Biochemist: The target is the DUF3055 domain-containing protein from Marininema. Here are the two sequences.
Target: MALDYLLDETEKPVVRHVCLAAKANRYDFSLIYTHKFYGGKTMVACLQSGKLLLMDTDDLITGEWVEKLGIEKDDVEIMKAFLQSALNDEVLRQEY
Starting binder: GPPPRRFLVVITREFTDADGDSIRARGELELTEGEPLTQEVLEEVLQQVWDQHRAWLLAKAAQ

The two are predicted to dock like this:
């Protein structure tokens, strides 16, 4: 019994666990870094909601991440600032 | 016409905590030939991985 694979990936990714106490809500994220897979995007996963999204800094411009990750309106500015920094962390995305 | 071919998309991730306890989480999904491997498809497979990883994290937090 043979299966055709389009993708068969096994990873041991770097994971950063972050707890952010914002104005309207508390967010526990697992940021899972895979700099050469998924177009260099980071998996941003929310512990409370169970929601996830593959993101890079370009995704912060459009605002779709706010609804997809369940970010409260009053927390958008602080979350954007945090994600801007976290998604640009070169040490966690790759090594020489 | 003949039925389209089917392809498997599999993602496996291994996570180890600071205590050396590990979980191996796996997601999979079949695509029909002609269906593209989009970010949305990858997120569906990764959602399965995350559900297992999240359950493990929540169980540890409850201890």
């Amino acid at each position: 019994m043979a299966l055709d694979y389009l993708l068969d990936e096994t990873e041991k990714p770097v994971v950063r666990h972050v707890c952010l106490a914002a104005k309207a809500n508390r967010y526990d994220f697992s940021l899972i870094y895979t700099h050469k897979f998924y177009g260099g995007k980071t998996m941003v996963a929310c512990l409370q909601s169970g929601k996830l999204l593959l993101m890079d800094t370009d995704d912060l411009i459009t605002g779709e991440w706010v609804e997809k990750l369940g970010i409260e309106k009053d927390d958008v500015e602080i979350m954007k600032a945090f994600l801007q920094s976290a998604l640009n962390d070169e040490v966690l995305r790759q090594e020489y | 016409g003949p039925p389209p071919r089917r392809f498997l998309v599999v993602i496996t991730r291994e996570f180890t905590d600071a205590d050396g306890d590990s979980i191996r989480a796996r997601g999979e999904l079949e695509l029909t030939e002609g269906e593209p491997l989009t970010q949305e498809v990858l997120e569906e497979v990764l959602q399965q991985v995350w559900d297992q990883h999240r359950a493990w994290l929540l169980a540890k937090a409850a201890q």
Structural biologist: Keep in mind that the structures and every binding outcome we discuss come out of a model; none of it has been measured.

Biochemist: The first design is Val10Ala/Arg54Tyr. Val10 is on the binder's first strand and Arg54 on its first helix. What happens?
Structural biologist: Predicted affinity falls sharply, so the start remains the best design so far. Val10 had packed on the target's Tyr5 while its backbone paired with Leu7 and Glu9; Arg54 had hydrogen-bonded to the backbone of the target's Leu47 and Gln48. With both swaps, the model no longer places the binder reliably. Alanine offers less greasy surface and tyrosine lacks arginine's charge, but this design can't say which loss matters more.

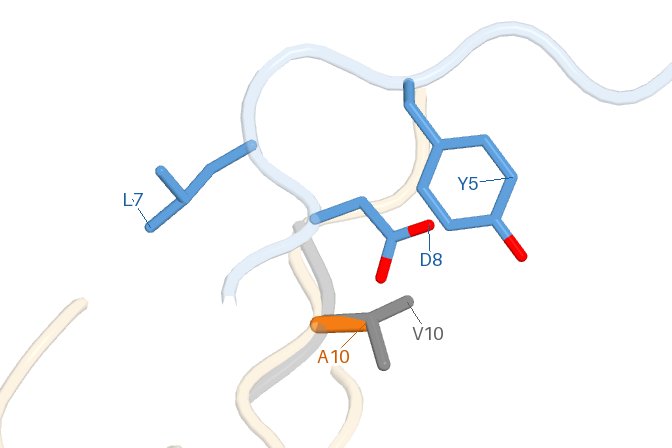
Val10Ala, with the old side chain in gray, the new one in orange and the target's Tyr5, Leu7 and Asp8 in blue. Dashes in these pictures mark polar contacts in a single prediction; the text goes by what most predictions agree on, which may be fewer bonds.

Biochemist: Next is Arg13Phe, on the same strand. Arg13 forms a salt bridge with the target's Glu11 and packs on its Pro13.
Structural biologist: This is a better predicted binder, and it becomes the best design so far. Phe13 gives up the salt bridge, and the neighbouring Glu14 loses its own with the target's Lys12. In return, the ring packs on the target's Glu11, Pro13, Ile32 and Thr34. The likely reason is that a large hydrophobic side chain suits this mostly uncharged patch better than a single ion pair does.

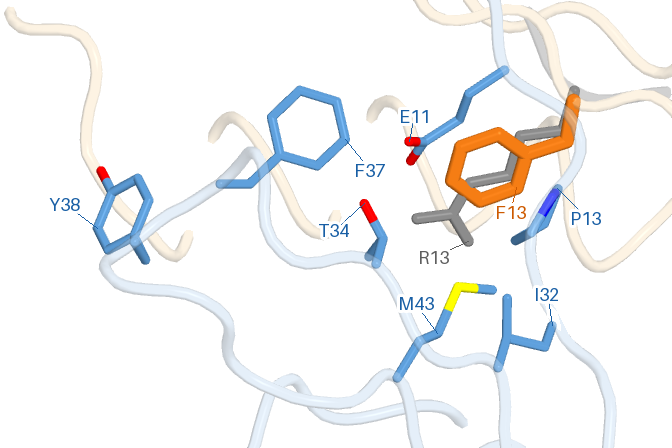
Arg13Phe beside the target's Glu11, Pro13, Ile32, Thr34, Phe37, Tyr38 and Met43.

Biochemist: Ala61Arg comes next, near the end of the helix, where Ala61 has no steady contact with the target.
Structural biologist: Predicted binding is essentially unchanged, so the swap isn't kept. Arg61 reaches the target's Asp28 in a salt bridge and packs on its Leu47, but it also sits close to the target's Arg26. Repulsion between the two positive charges may cancel the gain.

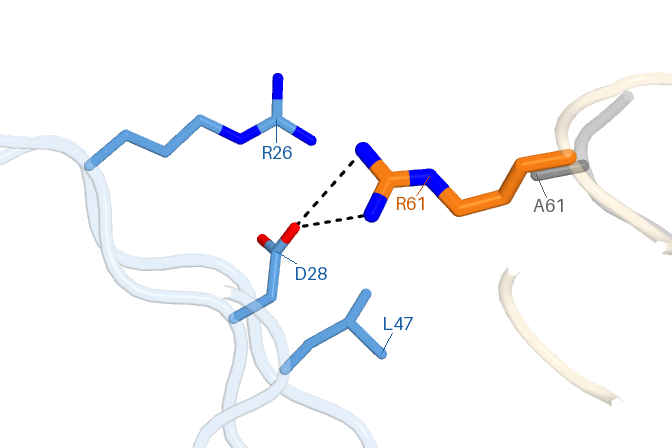
Ala61Arg with the target's Arg26, Asp28 and Leu47.

Biochemist: Then Thr12Tyr/Phe13Glu, two neighbours on the first strand.
Structural biologist: It is far inferior by the score, and the best design so far stands. Tyr12 keeps Thr12's backbone pairing with the target's Glu9 and Glu11 and its packing on Thr10. Glu13, however, loses Phe13's contacts with the target's Ile32 and Thr34 and places a negative charge near Glu11. That repulsion is a plausible cause, though the swaps weren't separated.

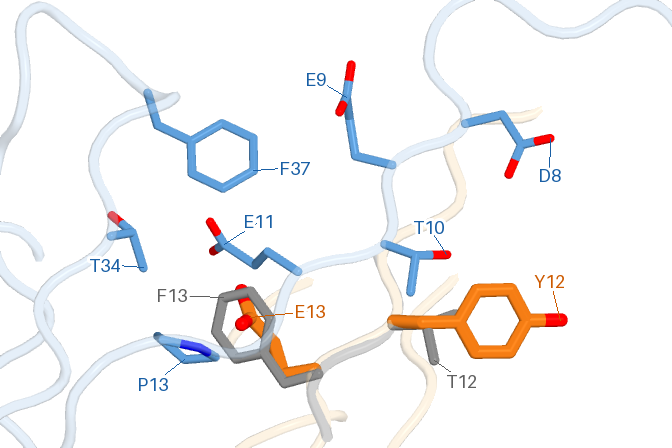
Thr12Tyr and Phe13Glu with the target's Asp8, Glu9, Thr10, Glu11, Pro13, Thr34 and Phe37.

Biochemist: What about Arg54Phe, by itself this time?
Structural biologist: Predicted affinity is lower, and the swap is dropped. Arg54 had hydrogen-bonded to the backbone of the target's Leu47 and Gln48 and packed on Leu47 and Gly50; Phe54 keeps only the Leu47 packing. A phenyl ring can't form those hydrogen bonds, which probably accounts for much of the drop.

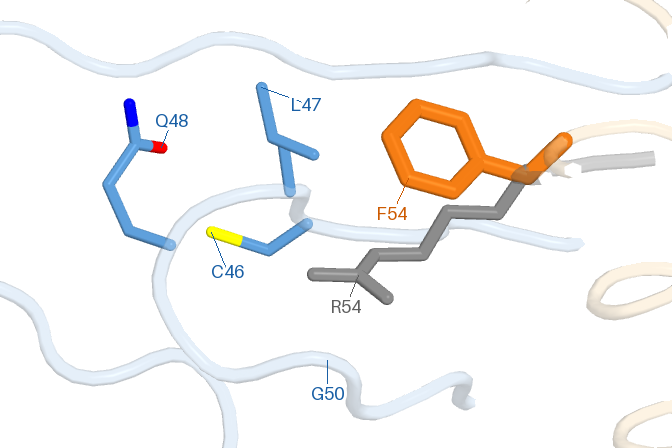
Arg54Phe with the target's Cys46, Leu47, Gln48 and Gly50.

Biochemist: Gln39Glu/Trp50Phe changes both ends of the helix's contact face.
Structural biologist: Predicted binding is about the same, so neither swap is carried forward. Glu39 exchanges hydrogen bonds to the target's Lys41 and the backbone of Leu54 for a salt bridge with Lys41. Phe50 still packs on much of the stretch from Ala45 to Leu52, but loses Ser30, Met43 and Trp50's hydrogen bond to the backbone of Gly50. The new ion pair may offset the smaller ring; the pair can't show that.

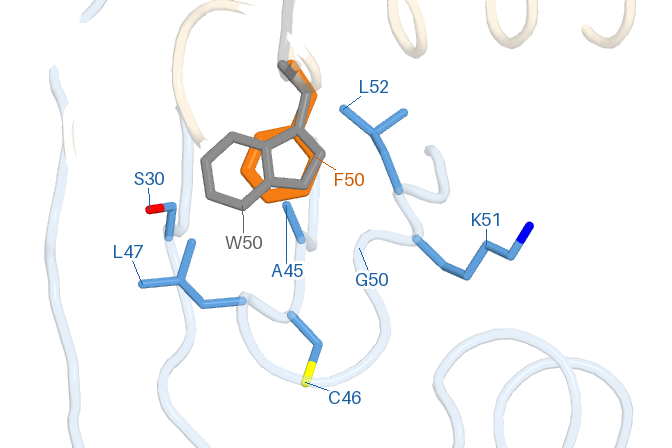
Trp50Phe with the target's Ser30, Ala45, Cys46, Leu47, Gly50, Lys51 and Leu52.

Biochemist: Arg6Gln is at the start of the first strand, where Arg6 only grazes the target's Leu3 and Asp4.
Structural biologist: There is no real change in predicted affinity, and Arg6 stays. Gln6 makes just a marginal contact with Asp4. A side chain this loosely engaged probably has little to lose.

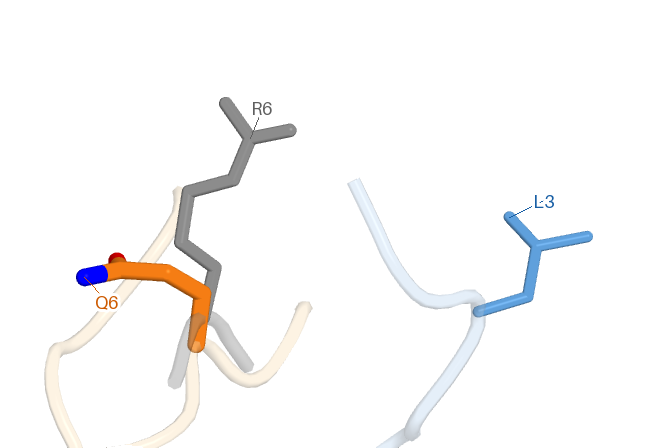
Arg6Gln with the target's Leu3.

Biochemist: Leu58Phe, then, late in the helix?
Structural biologist: It scores level with the best design so far, which is kept. Leu58 packs on the target's Leu47, and so does Phe58. One hydrophobic side chain seems to do the other's job here, with the extra size bringing no new partner.

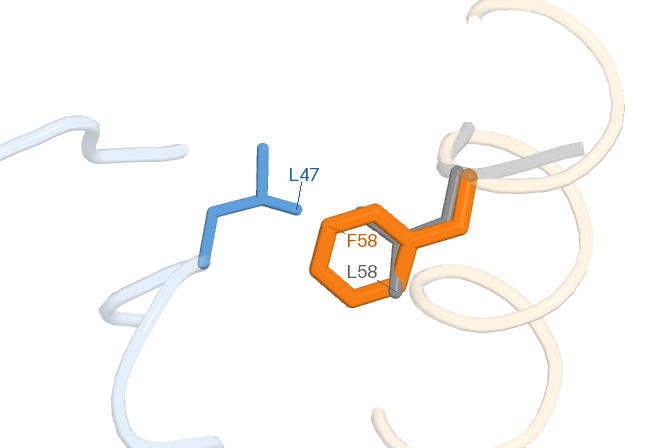
Leu58Phe with the target's Leu47.

Biochemist: Glu14Arg/Leu37Met pairs a strand position with the loop before the helix.
Structural biologist: It is a poorer predicted binder and is set aside. Arg14 keeps the backbone pairing with the target's Glu11 and the packing on Lys12, but now two positive charges are neighbours, which may hurt. Met37 actually gains contacts, with the target's Leu7 and Tyr38. Elsewhere, Trp50 loses Met43 and Leu57 loses Leu47, so the blame can't be assigned.

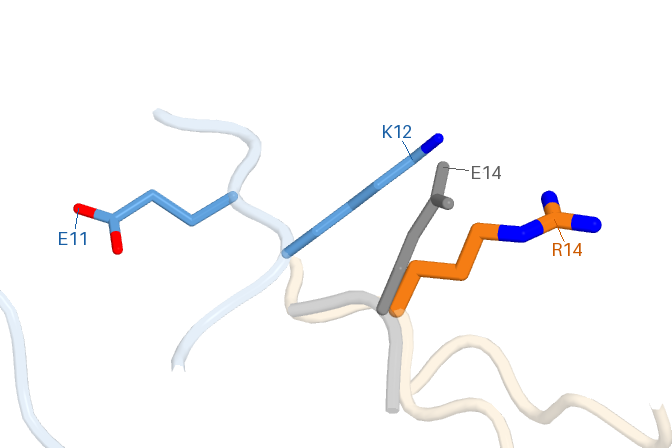
Glu14Arg with the target's Glu11 and Lys12.

Biochemist: Leu8Arg/Phe13Met returns to the first strand.
Structural biologist: Predicted affinity barely moves, and the design isn't adopted. Arg8 keeps Leu8's backbone pairing and its packing on the target's Leu3 and Tyr5. Met13 keeps Glu11 and Pro13, trading Ile32 and Thr34 for Met43. Methionine is still hydrophobic, which may be why position 13 tolerates it.

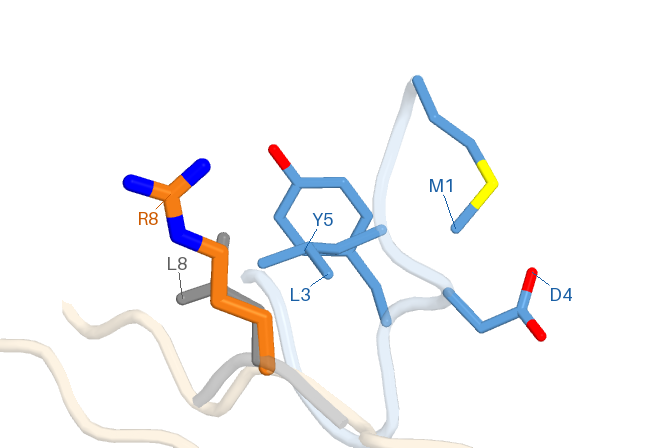
Leu8Arg with the target's Met1, Leu3, Asp4 and Tyr5.

Biochemist: Now Gln47Lys/Leu58Glu, both on the helix.
Structural biologist: Predicted binding is reduced, so both are left out. Lys47 still packs on the target's Leu52 but loses Gln47's hydrogen bond to the backbone of Gly50. Glu58 has no steady contact, whereas Leu58 packed on Leu47. A charged group is a poor match for that leucine, though either swap could be responsible.

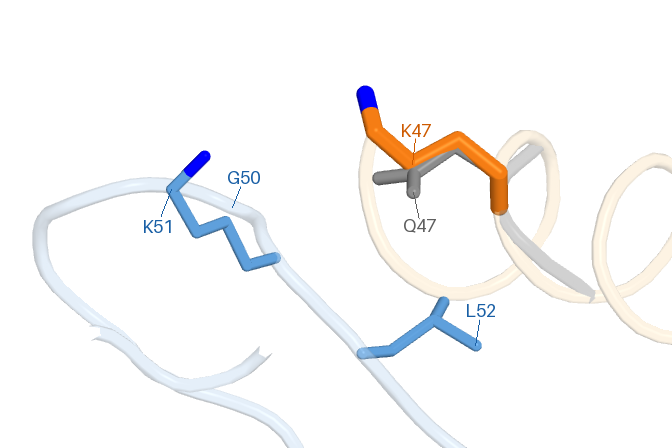
Gln47Lys with the target's Gly50, Lys51 and Leu52.

Biochemist: Thr16Met/Leu58Phe tries Phe58 again, with a change at the end of the first strand.
Structural biologist: The prediction again shows no meaningful difference, and the best design so far is retained. Neither Thr16 nor Met16 steadily touches the target, and Phe58 makes only a light contact with Leu47. With so little altered at the interface, a flat result is unsurprising.

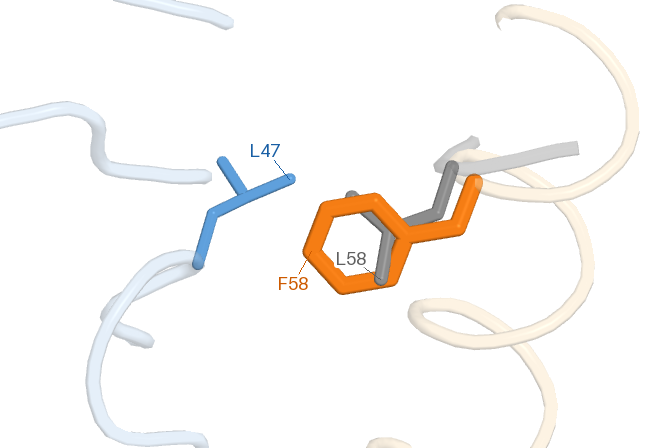
Leu58Phe, from the design that also carries Thr16Met, with the target's Leu47.

Biochemist: Thr38Asp/Gln48Pro alters one residue in the loop before the helix and one within the helix.
Structural biologist: It is superior by the score and becomes the best design so far. The contacts don't explain why: none of these side chains, old or new, steadily touches the target. An effect on the binder's own fold is possible, but nothing here demonstrates it or separates the two swaps.

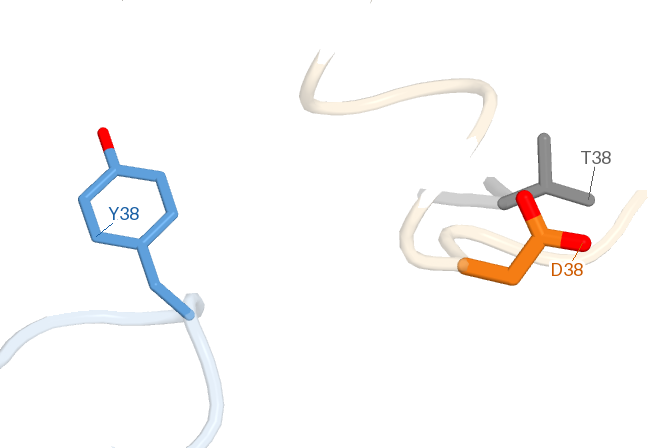
Thr38Asp with the target's Tyr38.

Biochemist: Ile11Phe/Asp51Gln combines a strand swap with a helix swap.
Structural biologist: Predicted affinity drops, and neither is kept. Phe11 still packs on the target's Leu7 but exchanges Tyr38 for Glu9 and Phe37. Gln51 gains a hydrogen bond to the backbone of Gly50. Meanwhile Glu43, Leu46 and Gln47 all lose their packing on Leu52. The larger ring may push the helix out of place, but that is only an inference.

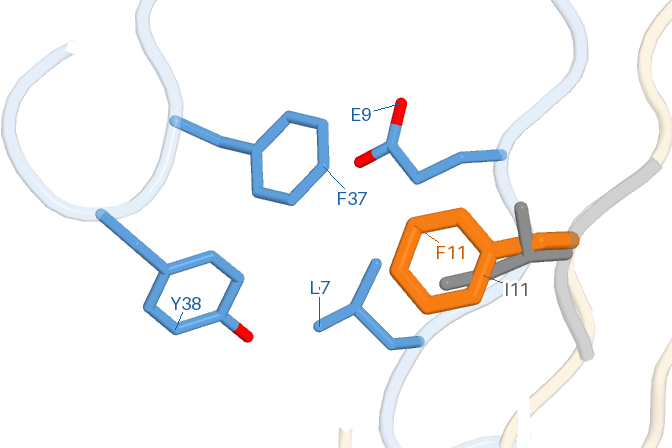
Ile11Phe with the target's Leu7, Glu9, Phe37 and Tyr38.

Biochemist: Phe7Tyr/His53Tyr places a tyrosine on the strand and another on the helix.
Structural biologist: Predicted binding is improved, and both swaps carry forward. His53 only brushed the target; Tyr53 hydrogen-bonds to its His17 and packs on His17 and Ile32. Tyr7 keeps Asp4 but loses Phe7's packing on Leu6. The new contacts make Tyr53 the likelier contributor, although the swaps arrived together.

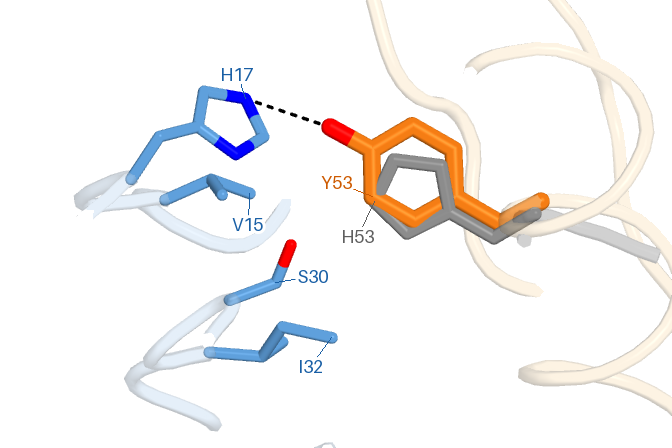
His53Tyr with the target's Val15, His17, Ser30 and Ile32.

Biochemist: Tyr7Phe/Arg24Lys puts phenylalanine back at position 7 and changes a residue on the second strand.
Structural biologist: Predicted affinity is about equal, so Tyr7 and Arg24 remain. Phe7 packs on the target's Asp4 just as Tyr7 does, and Lys24 loses only a faint contact with Thr10. The hydroxyl at position 7 seems to matter little, which fits Tyr53 having done more in the previous design, without proving it.

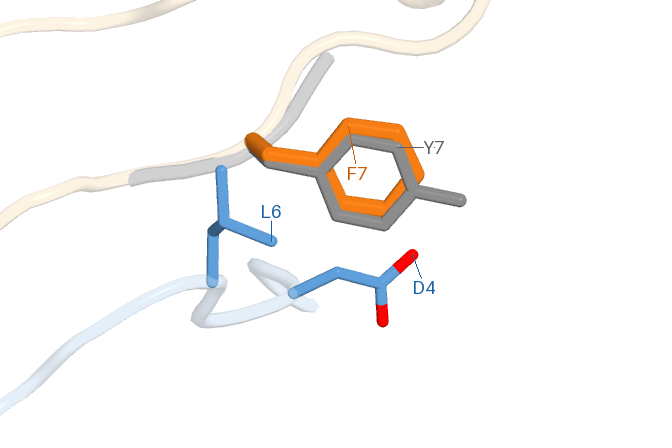
Tyr7Phe with the target's Asp4 and Leu6.

Biochemist: And Leu37Phe/Glu43Asp?
Structural biologist: It is inferior by the score, and the best design so far is unchanged. Phe37 keeps the target's Leu6 but loses Leu7. Asp43 only lightly touches Leu52 and Leu54, where Glu43 packed on Leu52, Leu53 and Leu54 and hydrogen-bonded to the backbone of Leu54. Aspartate's shorter side chain probably falls short, though Phe37 may share the blame.

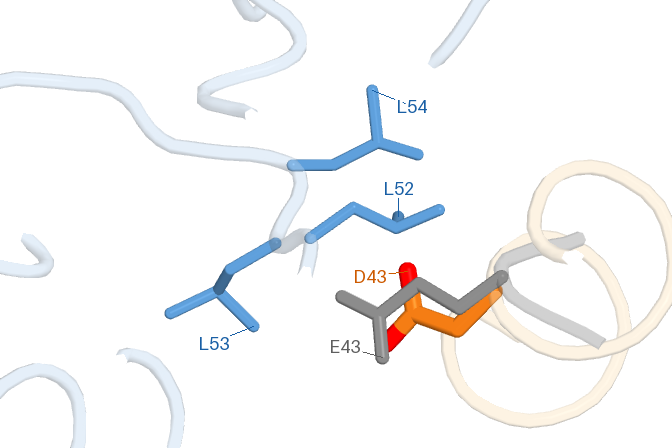
Glu43Asp with the target's Leu52, Leu53 and Leu54.

Biochemist: So which design finishes best, and what does it carry?
Structural biologist: The one with Phe7Tyr, Arg13Phe, Thr38Asp, Gln48Pro and His53Tyr. Its predicted affinity is far higher than the start's, and the model places it with confidence.
Final binder: GPPPRRYLVVITFEFTDADGDSIRARGELELTEGEPLDQEVLEEVLQPVWDQYRAWLLAKAAQ

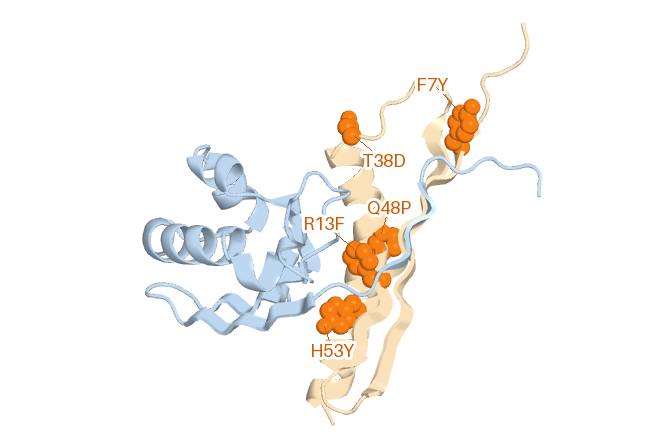
The whole final complex, with the target in pale blue, the binder in pale orange and the side chains that differ from the start as orange spheres.

Biochemist: What does this target want from a binder?
Structural biologist: The predictions favor a strand that pairs with the target's residues 4 to 11, beside a helix that covers Met43 to Leu54. On the strand, position 13 wants a hydrophobic side chain: phenylalanine beat arginine, methionine held level alongside Leu8Arg, and glutamate came with a steep loss. Val10 and Ile11 are best left alone, though both were tested only in pairs.
On the helix, keep Arg54 for the target's exposed backbone at Leu47 and Gln48; phenylalanine alone cost affinity there. Tyr53 looks useful beside His17 and Ile32. Position 58 accepts leucine or phenylalanine, while glutamate is suspect. Trp50 makes the broadest contact, yet phenylalanine was tolerated alongside Gln39Glu. Gln47 and Glu43 appear worth keeping for their hydrogen bonds to the backbone of Gly50 and Leu54, though neither was tested alone.
Avoid negative charge near the target's Glu11, and be wary of positive charge near Lys12 or Arg26. And since Thr38Asp/Gln48Pro helped without touching the target, contacts alone don't account for everything the model rewards.